Residue replacements in a nanobody designed against a Citrobacter transcriptional regulator

The target is a LuxR C-terminal-related transcriptional regulator from Citrobacter, possibly a single domain of it.

Target sequence: MSGNESVTVMDSQRYPKVTLNVSISPWVADVLNKKEYMVLEFLLIGFNVKTISDIQRGNIKTISSRKMSIYRKLSIISDTTLYRDLLEQNAIVLSKLDI

Starting nanobody, numbered sequentially like the target: QVQLQESGGGLVQAGGSLRLSCAASGSTFRIYFMGWYRQAPGKEREQVAGISKSGVTEYADSVKGRFTISRDNDTVYLQMNSLKPEDTAVYYCAAVAQNLSGNSPVRLYWGQGTQVTVSS

Co-folded model of the target and the binder:
């Protein structure tokens, strides 16, 4: 989404659903810099690099580099193992959303 | 549906200050991120500042040290000090949020914008 236009329904339907509350453990803030930490928060709600770049109005290569740095620093093997790898390190805690 | 309403824009002399506010309203929702963006005539919209659910902030290099983003519940603020003519733009509030009814997806919502004009 760019320019002066209002949000459209098409853009909204590309965003992920979030059904769990994810808490990042305090020690992660000592490992990641501020920019990486923000990218991790977006990754955890299911956004890909392109969506994060659109939100931050940033260079997609820069966002991708931050993602790879996060993966290296937190020993994340791949996109598909993101949650498993973080849970195994106690880097995140999952809880149910309140109803 | 989440609606965002900006306020606080206007005309100000260079070196002056303005404080923008953006209130989110609607049905029950959860906000994961709020940010301020701006668009000058003939330019692309750029992020000015953002604040995450955990309170982590970020700023465009062009505004660091002059602008401060803060959040109180569902309202985000942008304190703009030492304003320059180059800061003239329409400022938009945006939020990454989820309507909590049913299995609603997280969406990006935009405000309508507020004009900031900095005269020399």
């Amino acid at each position: 989404m760019s320019g002066n236009e209002s949000v459209t329904v098409m853009d909204s339907q590309r965003y992920p659903k979030v059904t769990l509350n994810v808490s990042i453990s305090p020690w992660v803030a000592d490992v990641l810099n501020k920019k990486e930490y923000m990218v991790l928060e977006f990754l955890l709600i299911g956004f890909n690099v392109k969506t994060i770049s659109d939100i931050q109005r940033g260079n997609i290569k820069t966002i991708s580099s931050r993602k790879m740095s996060i993966y290296r620093k937190l020993s994340i093997i791949s996109d598909t193992t993101l949650y498993r790898d973080l849970l195994e390190q106690n880097a995140i805690v999952l809880s149910k959303l309140d109803i | 549906q989440v609606q965002l309403q900006e306020s606080g824009g206007g005309l100000v002399q260079a070196g002056g200050s303005l404080r923008l506010s953006c209130a989110a309203s609607g049905s029950t929702f959860r906000i994961y991120f709020m940010g301020w963006y701006r668009q000058a005539p003939g330019k692309e919209r750029e992020q000015v500042a953002g604040i995450s659910k955990s309170g982590v902030t970020e700023y465009a290099d062009s505004v660091k040290g002059r602008f401060t983003i803060s959040r109180d519940n569902d309202t985000v603020y942008l304190q703009m000090n030492s304003l320059k003519p180059e800061d003239t733009a329409v400022y938009y509030c945006a939020a990454v949020a989820q309507n909590l009814s049913g299995n609603s997806p997280v969406r990006l919502y935009w405000g309508q914008g507020t004009q900031v004009t900095v005269s020399s």

All structures and binding outcomes here are computed predictions, not measurements.

The first variant changes Val56 to Ala in the nanobody's CDR2 loop, and the predicted effect on binding is strongly detrimental. Valine lies against target Lys34, Tyr37 and Met38, whereas the alanine variant cannot be placed reliably on the target. Removing two methyl groups probably leaves this helical patch poorly covered. The starting design remains the incumbent, the best so far.

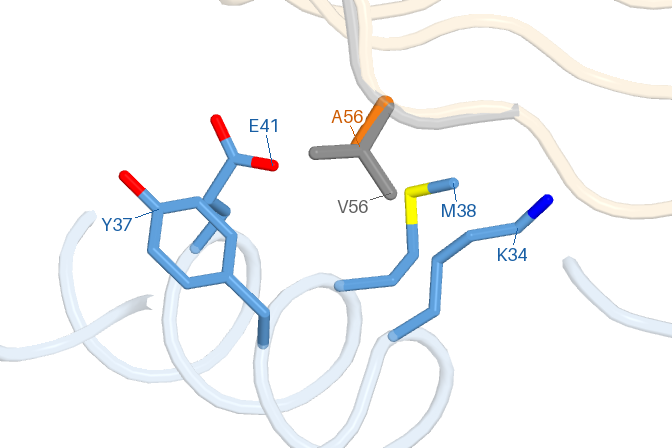
Val56 to Ala, overlaid on the earlier pose, with the old side chain gray, the new one orange, and target Lys34, Tyr37, Met38 and Glu41 blue. Here and below, any dashes link polar atoms that lie close in one sampled model; the text counts only contacts that most of the models share.

Carrying Phe33 to Leu in CDR1 and Ser104 to Asn in CDR3, the modelled complex appears far less stable than the incumbent. Phe33 sits against target Met38, Phe42 and Ile55, while Ser104 only grazes target Lys17. The variant has no dependable pose and is dropped. Losing the ring is the likelier cause, but this pair cannot separate the replacements.

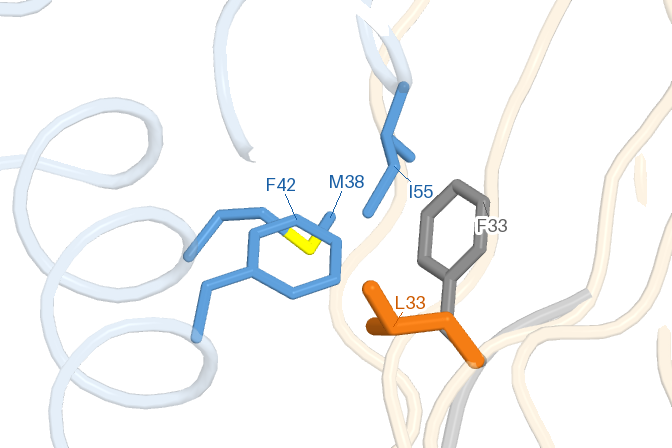
Phe33 to Leu, overlaid on the earlier pose, with target Met38, Phe42 and Ile55.

The predicted effect of Phe29 to Leu, in CDR1, on binding is positive. Neither side chain makes lasting contact with the target, yet the pose shifts. The binder's Arg30 gains a hydrogen bond to the backbone of target Leu20, while its Tyr32, Gln98 and Val106 lose interactions with target Val18. The benefit seems indirect, perhaps arising from how CDR1 settles. This variant becomes the incumbent.

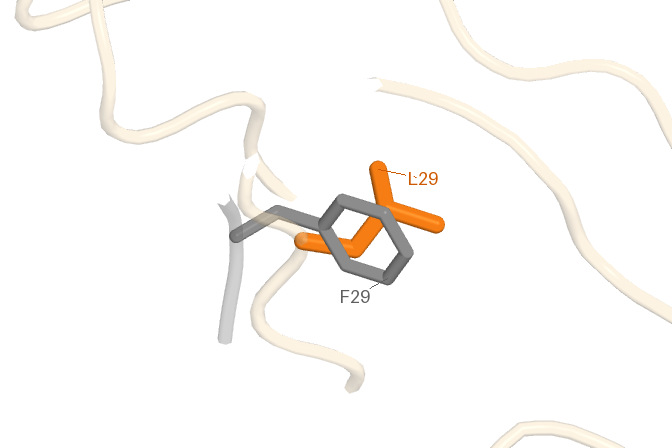
Phe29 to Leu, with no target residue near enough to draw.

The computed effect of Leu100 to Arg, in CDR3, is detrimental. Leucine rests on target Ile99, and arginine reaches both Ile99 and Leu97. Wider contact need not be better contact: a charged group may be poorly accommodated beside these hydrophobic residues in this pose. Leucine stays.

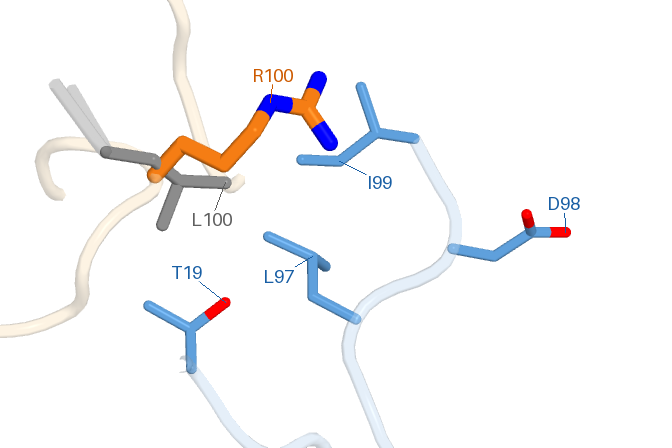
Leu100 to Arg, with target Thr19, Leu97, Asp98 and Ile99.

With Val56 to Thr, the predicted complex is far less stable than the incumbent. Threonine keeps the contact with target Met38 but loses Lys34 and Tyr37. It has nearly valine's shape, with a hydroxyl in place of one methyl. Together with the alanine result, this suggests that the site needs both bulk and a nonpolar surface, and valine is retained.

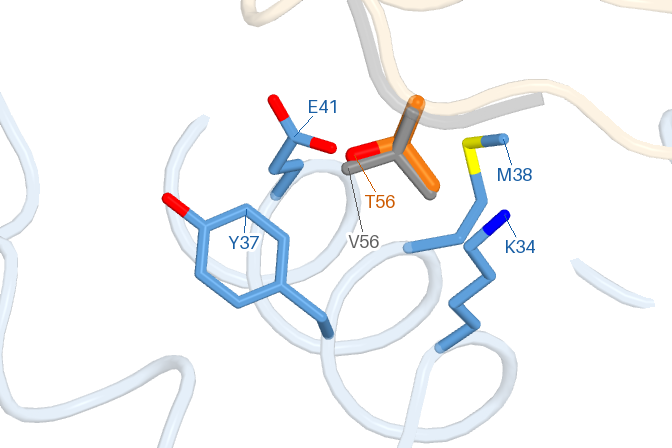
Val56 to Thr, with target Lys34, Tyr37, Met38 and Glu41.

The effect of Ser54 to Arg in CDR2, combined with Leu100 to Arg, is predicted to be strongly negative. In the incumbent, Ser54 hydrogen-bonds to target Glu41 and Leu100 touches target Ile99. The variant yields no trustworthy arrangement and is discarded. Arg100 alone costs less, which casts suspicion on Arg54 or the combination.

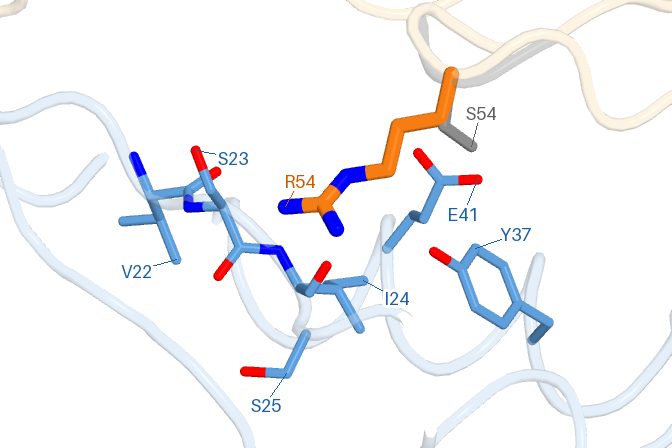
Ser54 to Arg, overlaid on the earlier pose, with target Val22, Ser23, Ile24, Tyr37 and Glu41.

The modelled effect of Glu58 to Asp, in CDR2, is neutral. Glutamate lies against target Met38 and hydrogen-bonds to Gln56, whereas the shorter aspartate forms a salt bridge with target Lys35. The binder's Ser52 also loses its contact with Met38. Gain and losses seem to cancel, and the incumbent stands.

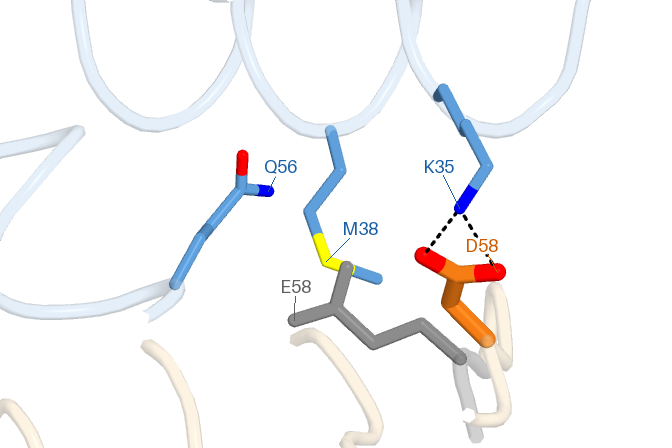
Glu58 to Asp, with target Lys35, Met38 and Gln56.

Carrying Ser54 to Arg alone, the modelled complex appears much less stable than the incumbent. In place of serine's hydrogen bond, arginine forms a salt bridge with target Glu41, touches Ile24 and hydrogen-bonds to the backbone of Val22. These look attractive, but the pose shifts and the binder's Arg30 loses its bond to target Leu20. The long side chain probably fits only by displacing the binder, so serine stays.

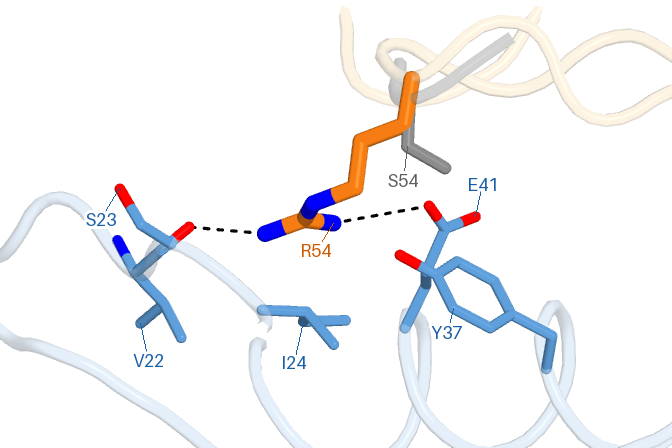
Ser54 to Arg, with target Val22, Ser23, Ile24, Tyr37 and Glu41.

The predicted effect of Arg107 to Asn, in CDR3, is neutral. Neither residue engages the target consistently in this pose, so removing the charge has little to disturb. The replacement is not adopted.

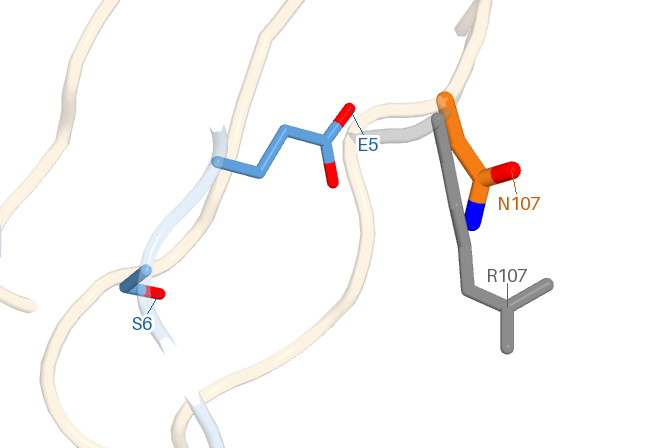
Arg107 to Asn, with target Glu5 and Ser6.

The effect of Phe33 to Leu by itself is computed to be strongly detrimental. Phenylalanine's contacts with target Met38, Phe42 and Ile55 give way to an uncertain pose, this time with Ser104 untouched. Leucine is hydrophobic too, so the site apparently needs the ring's breadth or flat shape. Phe33 remains.

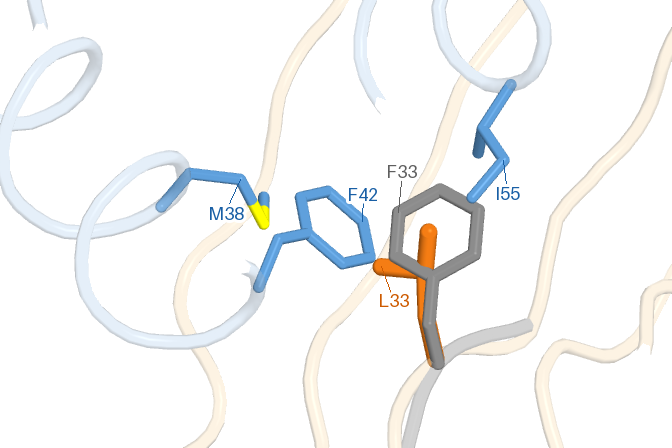
Phe33 to Leu, overlaid on the earlier pose, with target Met38, Phe42 and Ile55.

With both Ser54 to Arg and Val56 to Thr, the predicted complex is far less stable than the incumbent. The original residues hold target Glu41 and the Lys34, Tyr37 and Met38 patch, respectively, and without them no credible pose emerges. Each replacement is costly alone, and neither rescues the other. Both are set aside.

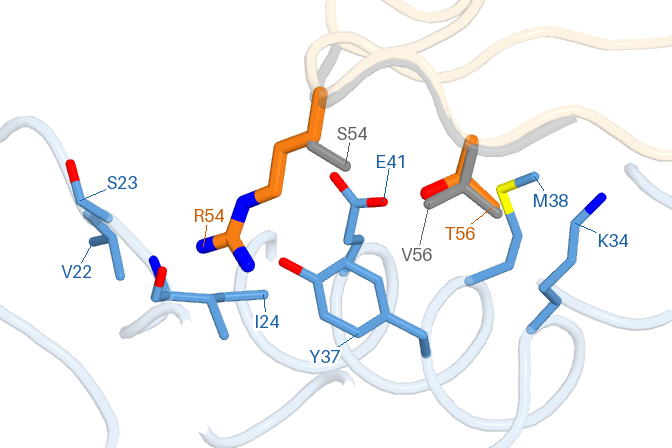
Ser54 to Arg and Val56 to Thr, overlaid on the earlier pose, with target Ile24, Lys34, Tyr37, Met38 and Glu41 among the residues drawn.

The modelled effect of Lys53 to Arg, in CDR2, is neutral. Both side chains are long and positive, and both only brush target Asn21 and Glu41. With chemistry and contacts so alike, the incumbent keeps its lysine.

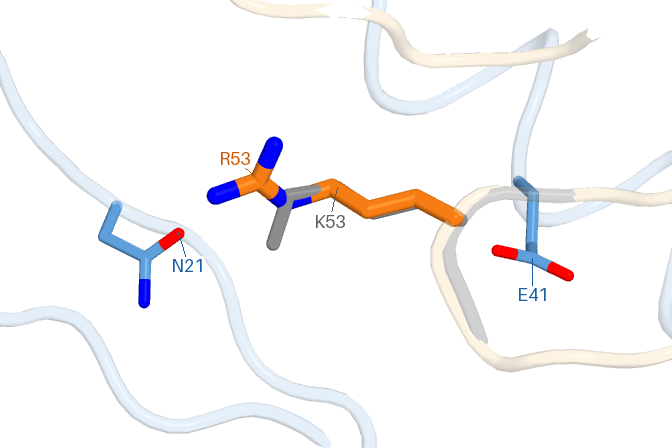
Lys53 to Arg, with target Asn21 and Glu41.

For Gly102 to Asn, in CDR3, the predicted effect is also neutral. Neither residue has a persistent partner on the target, and the loop apparently has room for a side chain in this pose. Glycine stays.

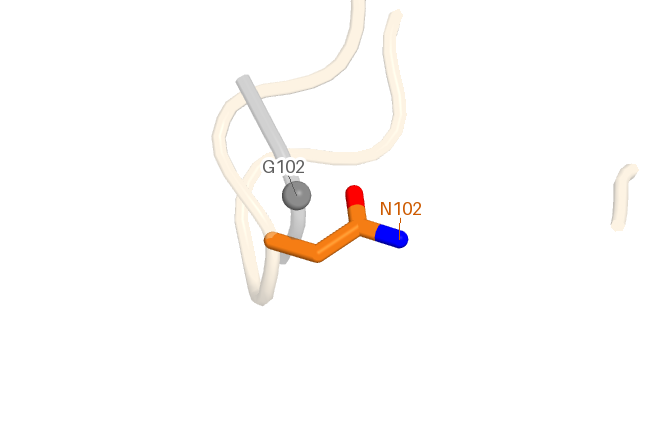
Gly102 to Asn, with no target residue within drawing range.

Carrying Val106 to Ala, in CDR3, the modelled complex appears as stable as the incumbent. Valine touches target Ile45 and Phe47, and alanine only Phe47. The backbone of the binder's Gly102 gains a hydrogen bond to target Lys17, which may offset the lost packing. The incumbent is unchanged.

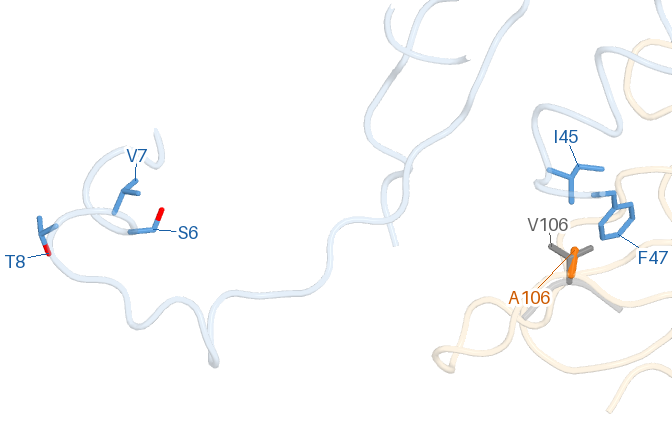
Val106 to Ala, with target Ser6, Val7, Thr8, Ile45 and Phe47.

The computed effect of Val106 to Pro is neutral. Proline's nonpolar ring preserves the contacts with target Ile45 and Phe47, and the bond from the binder's Gly102 to target Lys17 appears again. This pose seems to accept several small hydrophobic residues here, and valine is kept.

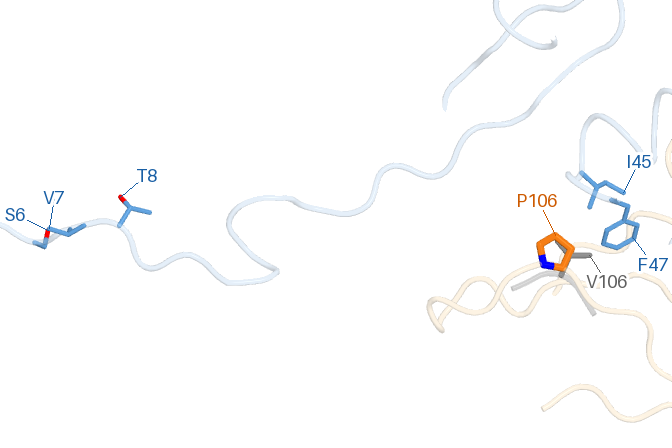
Val106 to Pro, with target Ser6, Val7, Thr8, Ile45 and Phe47.

The joint effect of Glu58 to Asp and Leu100 to Arg is predicted to be favorable. Position 58 trades its contacts with target Met38 and Gln56 for packing and a salt bridge with Lys35. Position 100 leaves target Ile99 and only skims Asp98. The pose shifts: the binder's Arg30 moves its hydrogen bond from the backbone of target Leu20 to that of Asp98, Tyr32 and Gln98 regain target Val18, and Ser52 loses target Met38.

On the same incumbent, Asp58 alone is neutral and Arg100 alone is detrimental, so the gain belongs to the pair, perhaps through the new pose. Both are carried into the new incumbent.

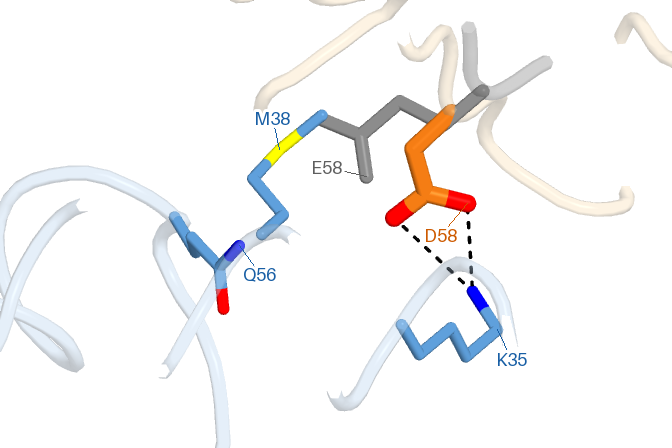
Glu58 to Asp, with target Lys35, Met38 and Gln56.

Carrying Gly102 to Asn on this background, the modelled complex appears less stable than the incumbent. Glycine now lies lightly against target Lys17, Val18, Thr19 and Leu97, while asparagine makes no lasting contact. The binder's Lys53 loses a hydrogen bond to target Asn21 and its Gln98 loses packing on target Val18, although framework Arg45 gains a backbone hydrogen bond to target Arg57. With the loop closer to the target, a side chain tolerated earlier may no longer fit. Glycine is retained.

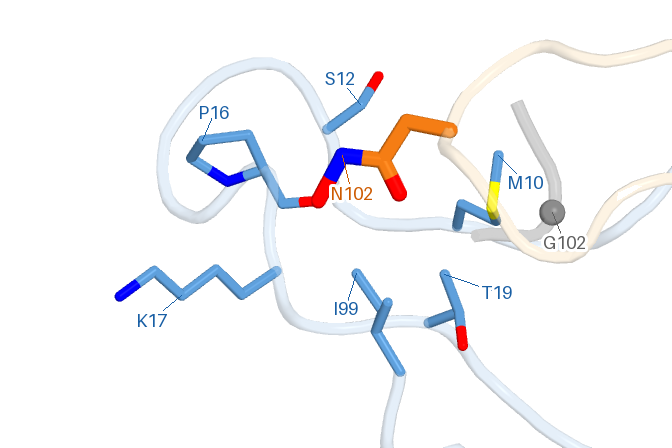
Gly102 to Asn, with the old binder overlaid on the new pose and target Pro16, Lys17, Thr19 and Ile99 among the residues drawn.

The predicted effect of Val106 to Ala on the current incumbent is negative. Valine now touches target Pro16, Val18, Ile45 and Phe47, and its backbone hydrogen-bonds to that of Pro16. Alanine keeps only Phe47. The pose shifts, and although the binder's Arg45 again gains its bond to target Arg57, Arg30 loses target Leu97 and Asp98, and Tyr32 loses target Val18. Valine does more in this pose, which probably explains why trimming it now matters, and it stays.

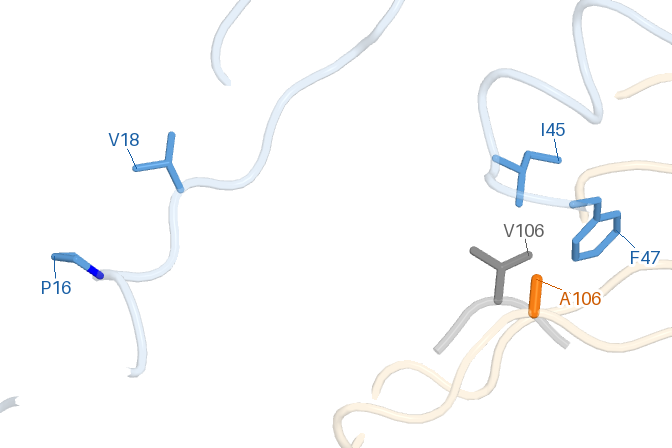
Val106 to Ala, with target Pro16, Val18, Ile45 and Phe47.

The modelled effect of Tyr32 to Phe, in CDR1, is favorable. Both rings lie against target Val18 and Ile45, and shedding the hydroxyl plausibly suits these nonpolar neighbors. The binder's Arg30 exchanges its bond to target Asp98 for hydrogen bonds to Asn21 and the backbones of Val18 and Leu20. Meanwhile, the binder's Lys53 and Gln98 lose their hydrogen bonds to target Asn21 and Val18, respectively. This variant becomes the incumbent.

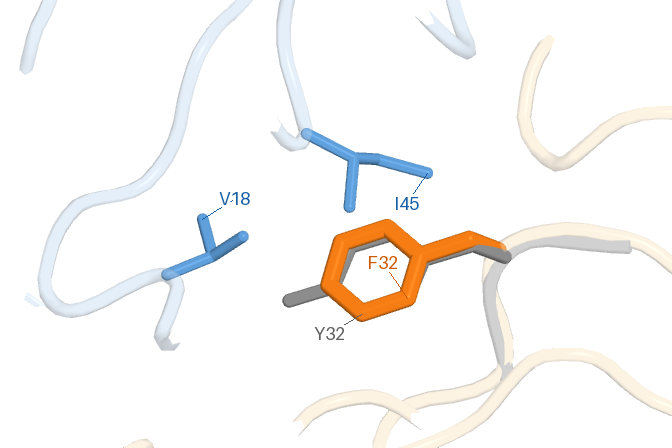
Tyr32 to Phe, with target Val18 and Ile45.

The best design overall therefore carries Phe29 to Leu, Tyr32 to Phe, Glu58 to Asp and Leu100 to Arg. It is predicted to bind far better than the starting nanobody, with a confidently modelled interface.

Final sequence: QVQLQESGGGLVQAGGSLRLSCAASGSTLRIFFMGWYRQAPGKEREQVAGISKSGVTDYADSVKGRFTISRDNDTVYLQMNSLKPEDTAVYYCAAVAQNRSGNSPVRLYWGQGTQVTVSS

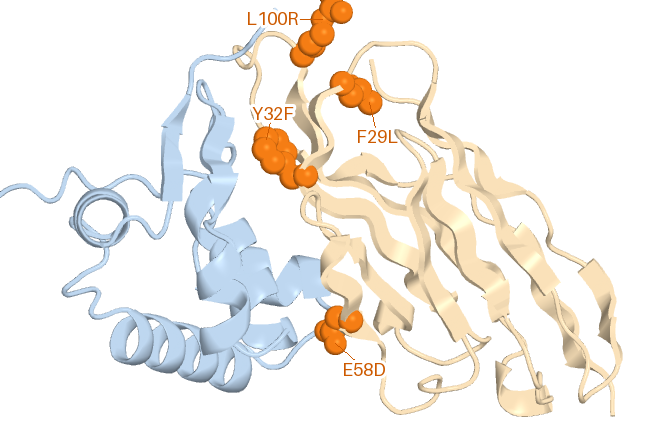
The whole final complex, with the target pale blue, the binder pale orange and the side chains that differ from the start as orange spheres.

Against this target, the predictions favor close nonpolar packing on the helical surface: binder Phe33 against target Met38, Phe42 and Ile55, and binder Val56 against target Lys34, Tyr37 and Met38. Beside these, they favor a small hydrogen-bonding serine at binder position 54 for target Glu41. A short acid at 58, facing target Lys35, is favored in combination with Arg100.

Toward the target's loops, they favor a ring without a hydroxyl at binder position 32, against target Val18 and Ile45, and valine at 106, against target Ile45 and Phe47. Leu29 helps indirectly, and glycine suits 102 once that loop nears the target. Binder Arg30 bonds to the stretch from target Val18 to Asn21, and framework Tyr37 to the backbone of target Ile55, though neither is tested by replacement. Binder positions 53 and 107 tolerate the replacements tried.

The predictions argue against losing the ring at 33, shrinking or adding polarity at 56, and placing a long arginine at 54 even when it offers a salt bridge. They also caution against assuming that a replacement tolerated in one pose will remain so after the pose shifts.